The target is a peptidase inhibitor I78 family protein from Stenotrophomonas.

Target sequence, possibly a single domain of the protein: MTACATPPPGNGNTPPLAAPAEAGDYNCEKADLSEYKGQQSSPELLEQARRKANARHVRVVKPGMAVTMDYRIDRLTVMLDESGRIDSISCG

Starting nanobody (VHH), numbered sequentially along the chain: EVQLVESGGGLVQAGESLRLSCAASGSITSDNDMGWYRQPPGKQREGVAAIFSRGRIMYAESVKGRFAISKANAKNTVYLQMNSLRPEDTAVYYCKVQQNGINYWGQGTQVTVSS

All structures and binding outcomes described here come from computation rather than measurement.

Round 1 makes R54K+G101Y+I102Y in the starting nanobody. In CDR2, R54 forms salt bridges with target D81 and D87. In CDR3, G101 lies lightly against target A31, L33 and I89 through C91, while I102 grazes E29, A31 and D32. The variant is strongly disfavored by the calculation and has no reliable placement on the target. Adjacent tyrosines may be too bulky for this part of the loop.

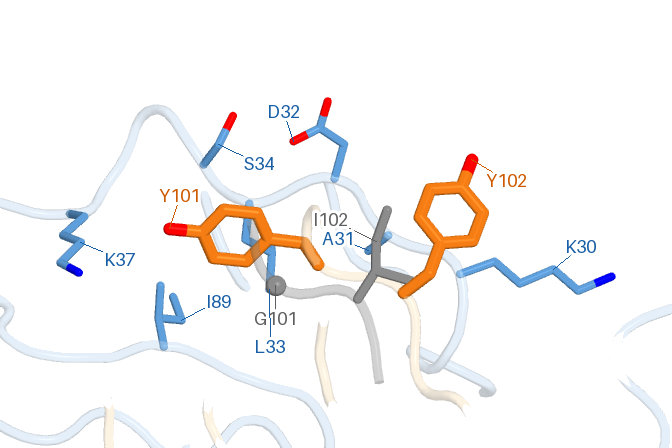
G101Y+I102Y near target A31, D32, L33 and I89, with old side chains gray, new ones orange and target residues blue. Throughout, dashed lines are the polar contacts of just the one model drawn; the discussion ignores those that don't recur across predictions.

Round 2 tries R54K+Q98N+I102T, again from the start, where CDR3 residue Q98 rests against target S90. This is a better predicted binder and becomes the parent sequence. K54 keeps the salt bridge to target D87, and N98 still meets S90. T102 lies against target K30 and hydrogen-bonds to the A31 backbone, while binder N103 and W105 gain hydrogen bonds to target E29. Closer pairing of CDR3 with this target loop may explain the gain, though no replacement is isolated.

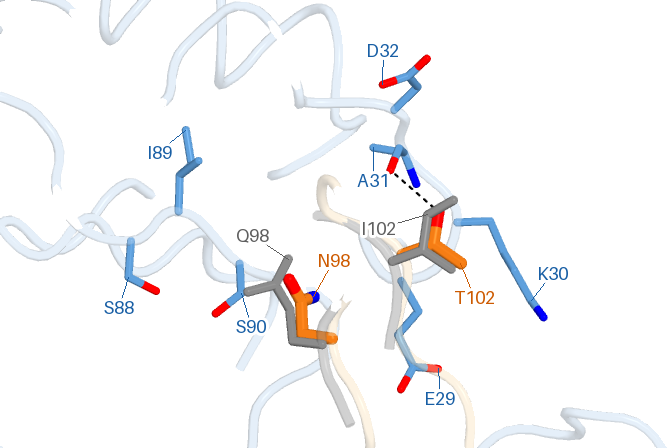
I102T+Q98N with target E29 through D32 and S88 through S90.

Round 3 is F52Y+T102I. F52, in CDR2, leans on target M79, and T102 holds the backbone of target A31. The calculation is essentially indifferent, so the parent sequence stays. Y52 preserves the M79 contact, and I102 trades the hydrogen bonds for contact with target D32. Threonine therefore seems dispensable here.

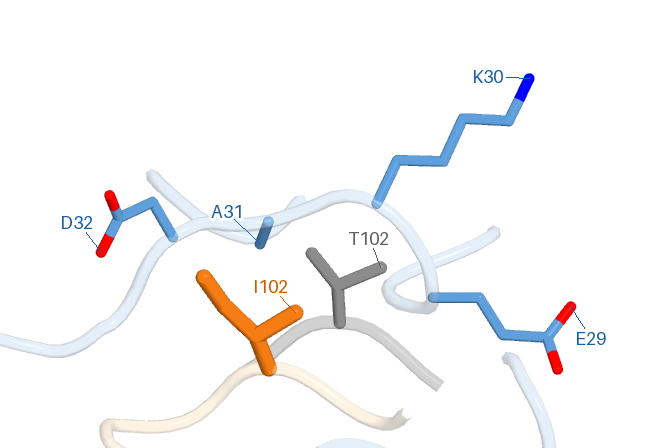
T102I beside target E29, K30, A31 and D32.

Round 4, F52S+R56K, changes two CDR2 residues that both touch target M79. The result is a much poorer predicted binder, with no dependable binding mode. Methionine is well suited to an aromatic neighbor, so losing the ring is a plausible cause, although the shorter side chain at 56 may contribute.

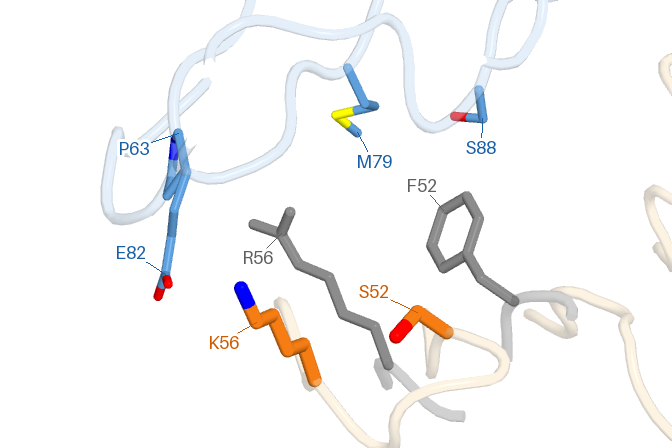
R56K+F52S near target P63, M79, E82 and S88.

Round 5 introduces Y59L+G101V. Y59, in CDR2, only brushes target M69, and G101 sits close to target C28, E29, A31, L33 and I89. The pair is computed to be highly unfavorable, and the complex cannot be modelled with confidence. A branched side chain may not fit where glycine approaches the target, and Y59 could matter to the nanobody's own structure.

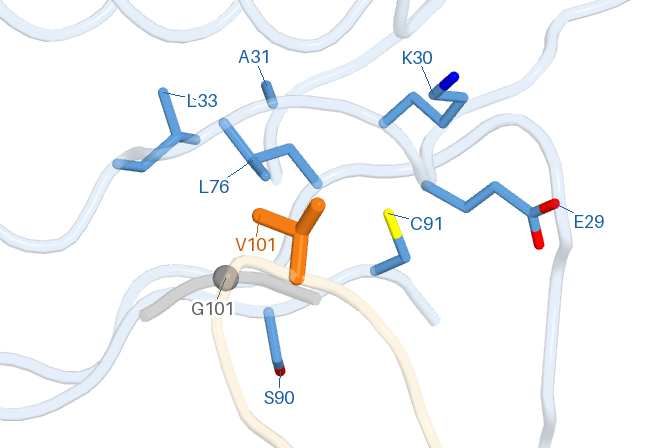
G101V among target E29, A31, L33, S90 and C91.

Round 6 tests N103W+Y104N in CDR3. N103 pairs with the backbone of target E29 and hydrogen-bonds to Y71 and the C91 backbone, whereas Y104 has no consistent target contact. The change is predicted to destabilize the complex greatly, leaving its arrangement uncertain. Tryptophan is probably too large for the space that asparagine occupies, though Y104 may also support the loop.

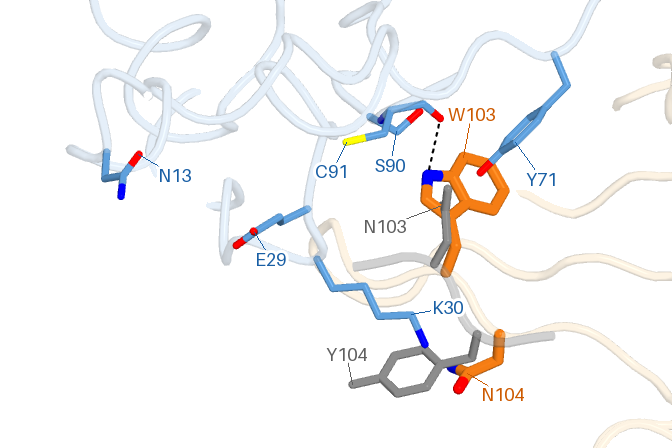
N103W+Y104N near target E29, K30, Y71 and C91.

Round 7 combines F52Y+T102K, at the positions facing target M79 and K30/A31, respectively. Predicted binding is about unchanged, and the parent sequence is kept. Y52 stays on M79, while K102 only skims A31. Binder N103 and W105 lose their bonds to target E29, but binder D31, M58 and N100 gain contacts with target K37, V67 and S34, respectively. These shifts may offset one another.

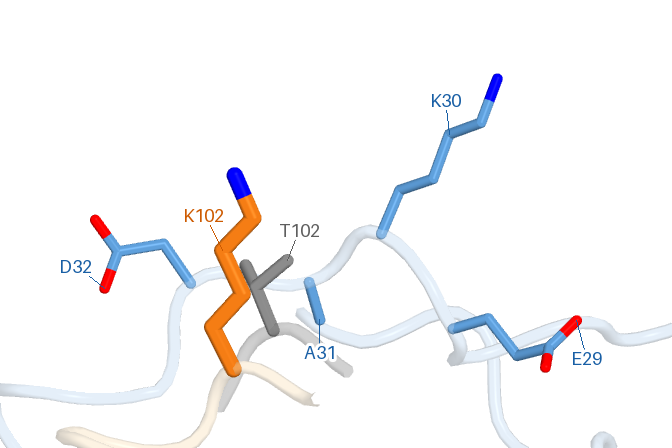
T102K alongside target E29 through D32.

Round 8 makes D31N+K96S. D31, in CDR1, forms a salt bridge with target K37, and K96, at the base of CDR3, is marginally in contact with target Y71 and C91. The calculation strongly disfavors the variant and finds no convincing complex. Asparagine keeps the shape of aspartate without its charge, so the lost ion pair is a likely factor, but K96S cannot be excluded.

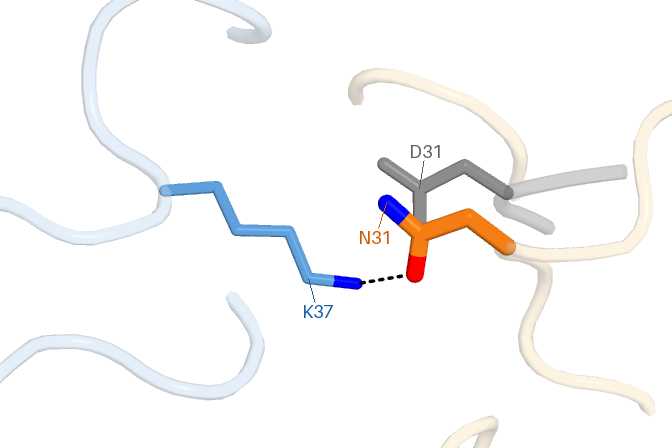
D31N next to target K37.

Round 9 applies F52P+Y59W to the CDR2 residues that cover target M79 and graze M69, respectively. This is a far poorer predicted binder, without a trustworthy pose. Proline removes the aromatic ring and may distort the CDR2 backbone, and the larger ring at 59 could add strain.

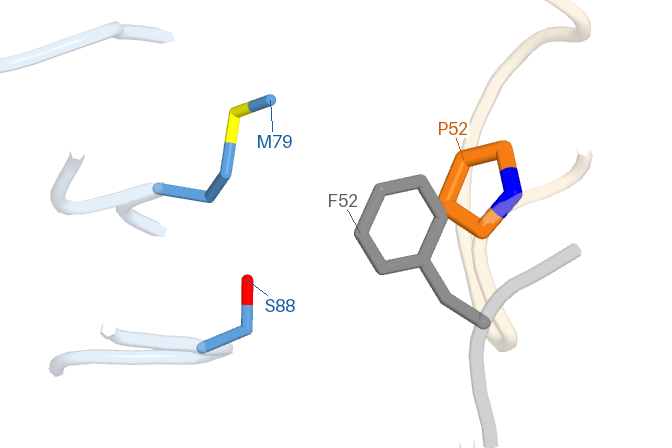
F52P with target M79 and S88.

Round 10 brings N98R+N100K to CDR3. N98 contacts target S90, while N100 pairs with the L33 backbone and lies against S34. The replacements are computed to be very unfavorable, and no clear binding mode emerges. Arginine may crowd the target strand at S90, and a lysine at 100 could be repelled by nearby target K37.

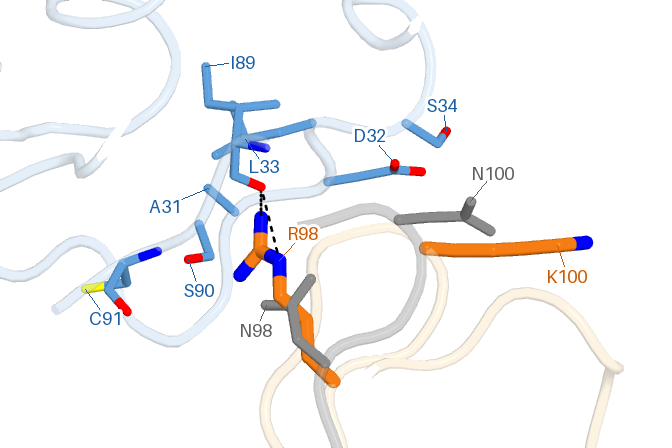
N98R+N100K near target L33, S34, I89 and S90.

Round 11 tries M58L+N103S. M58, in CDR2, makes only faint contact with target V67 and M79, and N103 bonds to target E29, Y71 and C91. The pair is strongly favored by the calculation and gives the new parent sequence. L58 settles against V67, a good hydrophobic match. S103 gives up Y71 and C91 but keeps the E29 backbone pairing and rests against that residue. Binder K96 now hydrogen-bonds to the target backbone at C91, and N98 and G101 do so at I89. The smaller serine may let CDR3 sit closer to this strand, though leucine could share the credit.

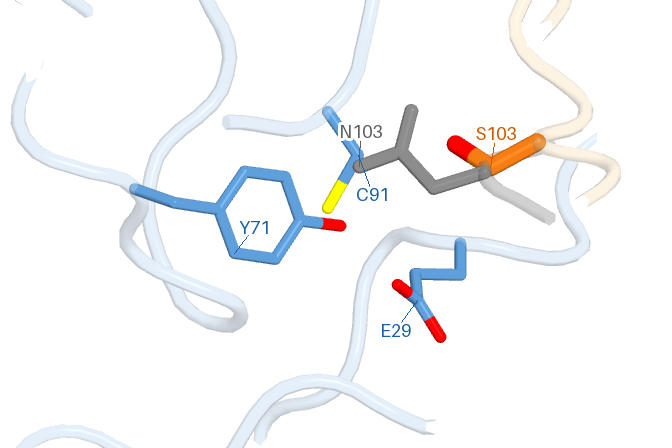
N103S with target E29, Y71 and C91.

Round 12 is N100W+T102I. N100 pairs with the target L33 backbone, touches S34 and hydrogen-bonds to K37, while T102 bonds to the A31 backbone. The change is predicted to stabilize the complex, and both replacements enter the parent sequence. W100 retains the L33 pairing and spreads across target S34, K37 and I86 through I89. I102 lies on target A31 and D32, and binder L58 reaches target M69. Binder F52 loses contact with target S88, and K54 loses its salt bridge to D87. The broad indole surface probably outweighs these losses, since T102I came with no gain in round 3.

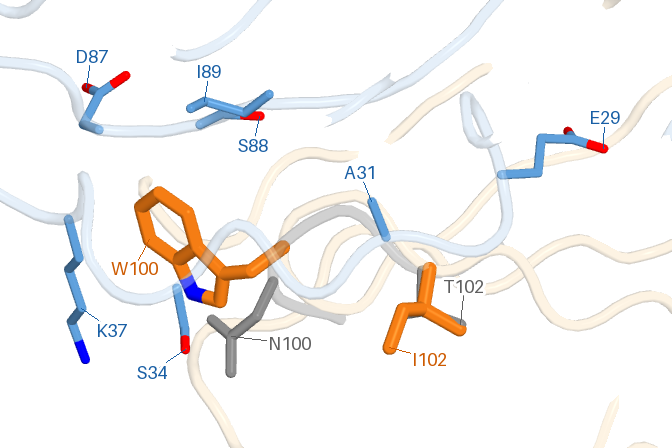
N100W+T102I among target A31, S34, K37, D87, S88 and I89.

Round 13 introduces D33Y+G101R+S103D. Binder D33, in CDR1, hydrogen-bonds to target S88, G101 pairs with the I89 backbone, and S103 bonds to E29. The variant is a much poorer predicted binder and cannot be placed reliably. Each replacement is suspect: tyrosine removes a compact hydrogen-bond acceptor, arginine adds bulk at a close approach, and aspartate faces the like charge of target E29.

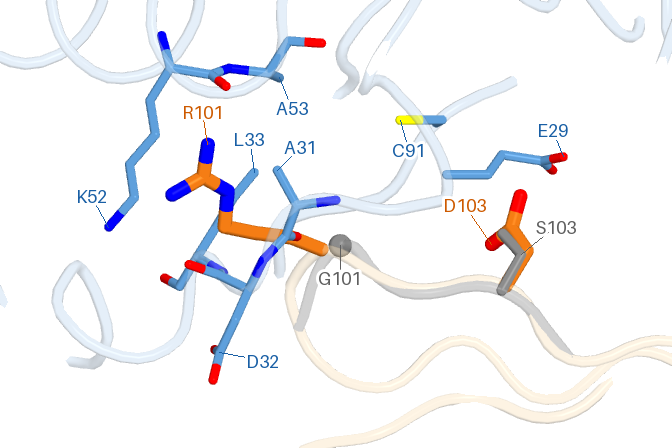
G101R+S103D, with the variant laid onto the earlier design's pose, near target E29, A31, L33 and C91.

Round 14 tests F52Y+K96R, where F52 meets target M79 and K96 donates a hydrogen bond to the C91 backbone. The calculation finds little difference, and neither replacement is carried forward. Both contacts persist, although binder R56 leaves target M79. Arginine appears able to stand in for lysine as the donor.

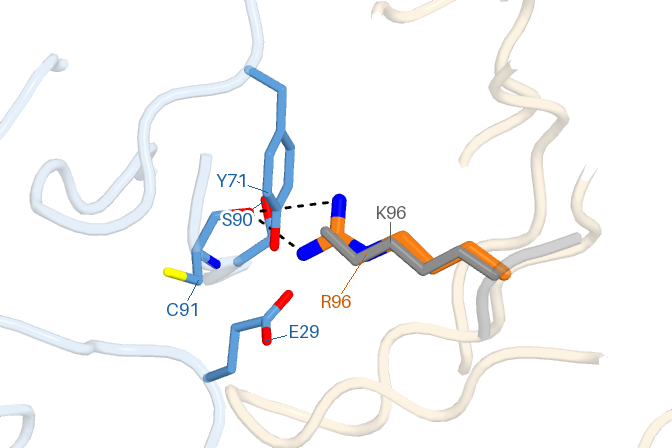
K96R near target E29, Y71, S90 and C91.

Round 15 makes D31N+G101K+S103A, at residues that engage target K37, the I89 backbone and E29, respectively. The set is predicted to destabilize the complex severely, and no credible pose is found. The loss of charge at 31 and the added side chain at 101 echo earlier setbacks, and alanine also lacks serine's hydroxyl, so the causes cannot be separated.

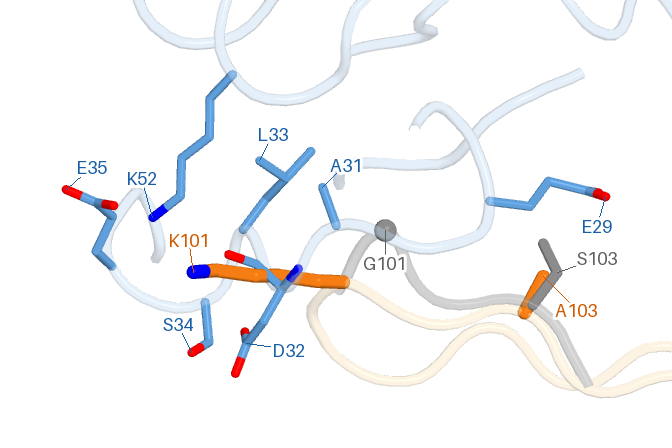
G101K+S103A, with the variant laid onto the earlier design's pose, near target E29, A31, D32 and L33.

Round 16 tries Y59A+W100T. Y59 is at the fringe of target M69, while W100 spans target S34, K37 and I86 through I89. The calculation disfavors this by a wide margin. A59 still grazes M69, and T100 keeps only the L33 backbone pairing and the S34 contact. Binder F52 regains target S88, K54 regains its salt bridge and D31 lies against target K37, apparently without making up for the indole. Any cost of Y59A is not evident from the contacts.

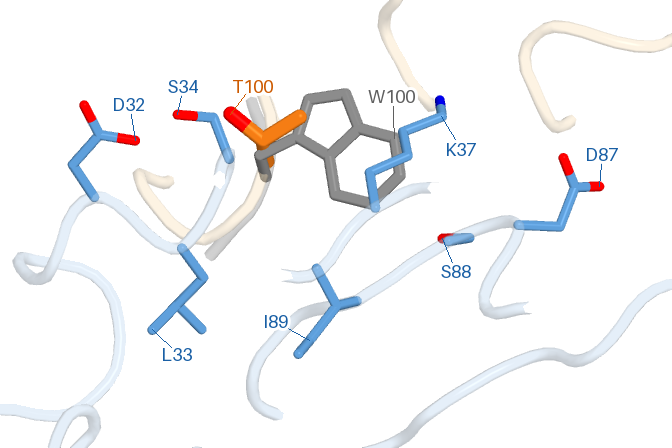
W100T with target L33, S34, K37 and D87 through I89.

Round 17 combines S53A+S103P. S53, in CDR2, just reaches target D87, and S103 holds E29 through backbone and side-chain hydrogen bonds. The pair is computed to be highly unfavorable. A53 has no lasting target contact, P103 touches target K30 instead of E29, and binder W105 loses its E29 bond too. Proline has neither a backbone NH nor a hydroxyl, which likely undoes this anchor.

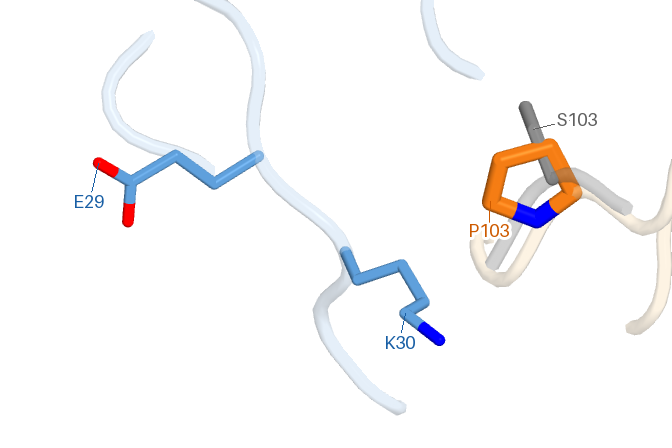
S103P beside target E29 and K30.

Round 18 applies S53R+W100Q to the serine bordering target D87 and the tryptophan covering target K37 and I86 through I89. This is a poorer predicted binder. R53 gains a salt bridge and a backbone hydrogen bond with D87 but presses against the like-charged K37. Q100 retains only target L33 and S34, while binder K54 recovers its salt bridge. The added ion pairs seem insufficient to offset the repulsion and the lost ring.

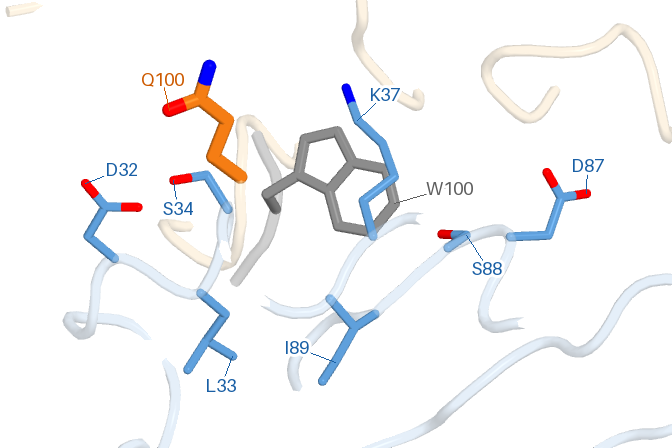
W100Q with target L33, S34, K37 and D87 through I89.

Round 19 is G101D+I102L. G101 pairs with the backbone of target I89, and I102 rests on A31 and D32. The variant is heavily disfavored by the calculation, with no well-defined complex. Leucine is a mild change at a fairly tolerant position, so the aspartate is the likelier cause.

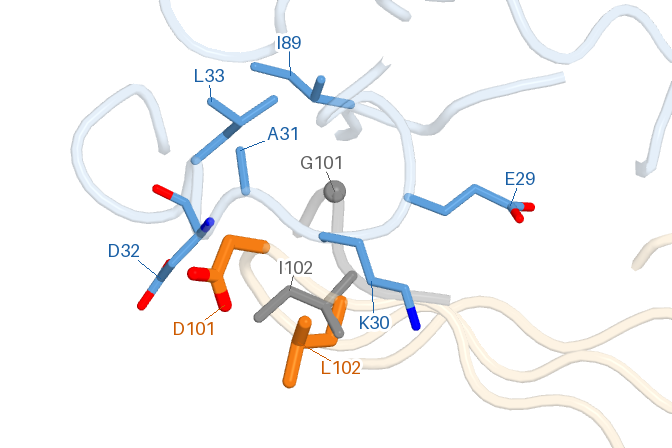
G101D+I102L, with the variant laid onto the earlier design's pose, near target E29 through L33 and I89.

The best design is the parent sequence from round 12, which carries R54K+M58L+Q98N+N100W+N103S, with position 102 back to isoleucine. It is a far better predicted binder than the start, and its interface is modelled with confidence.

Final sequence: EVQLVESGGGLVQAGESLRLSCAASGSITSDNDMGWYRQPPGKQREGVAAIFSKGRILYAESVKGRFAISKANAKNTVYLQMNSLRPEDTAVYYCKVNQWGISYWGQGTQVTVSS

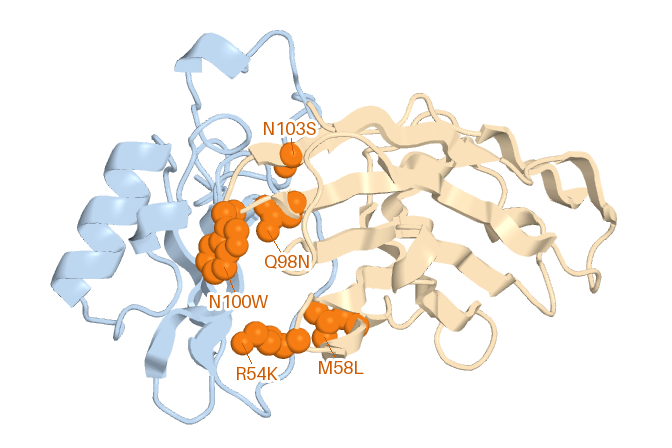
The whole final complex, with the target pale blue, the binder pale orange and side chains that differ from the start as orange spheres.

The predictions favor a CDR3 that hydrogen-bonds to the target backbone at E29, L33, I89 and C91. Within that loop they favor a basic donor at 96, asparagine at 98, a large aromatic at 100, glycine at 101 and a small polar serine at 103. Position 102 is more permissive, accepting isoleucine, threonine or lysine. Elsewhere, the favored binder has D31 opposite target K37, D33 at target S88, phenylalanine or tyrosine at 52 over target M79, and leucine at 58 against target V67 and M69. Framework residues complete the interface, with Y37 and W105 on target Y71, W105 also bonding to E29, and G47 and A60 at M69.

The predictions argue against any side chain at binder position 101, loss of the ring at 52 or 100, neutralizing D31, replacing Y59, and bulk, negative charge or proline at 103. New positive charges near target K37 also look risky. Because every round changes several residues together, these preferences are inferences, firmest where the same pattern recurs with different accompanying replacements.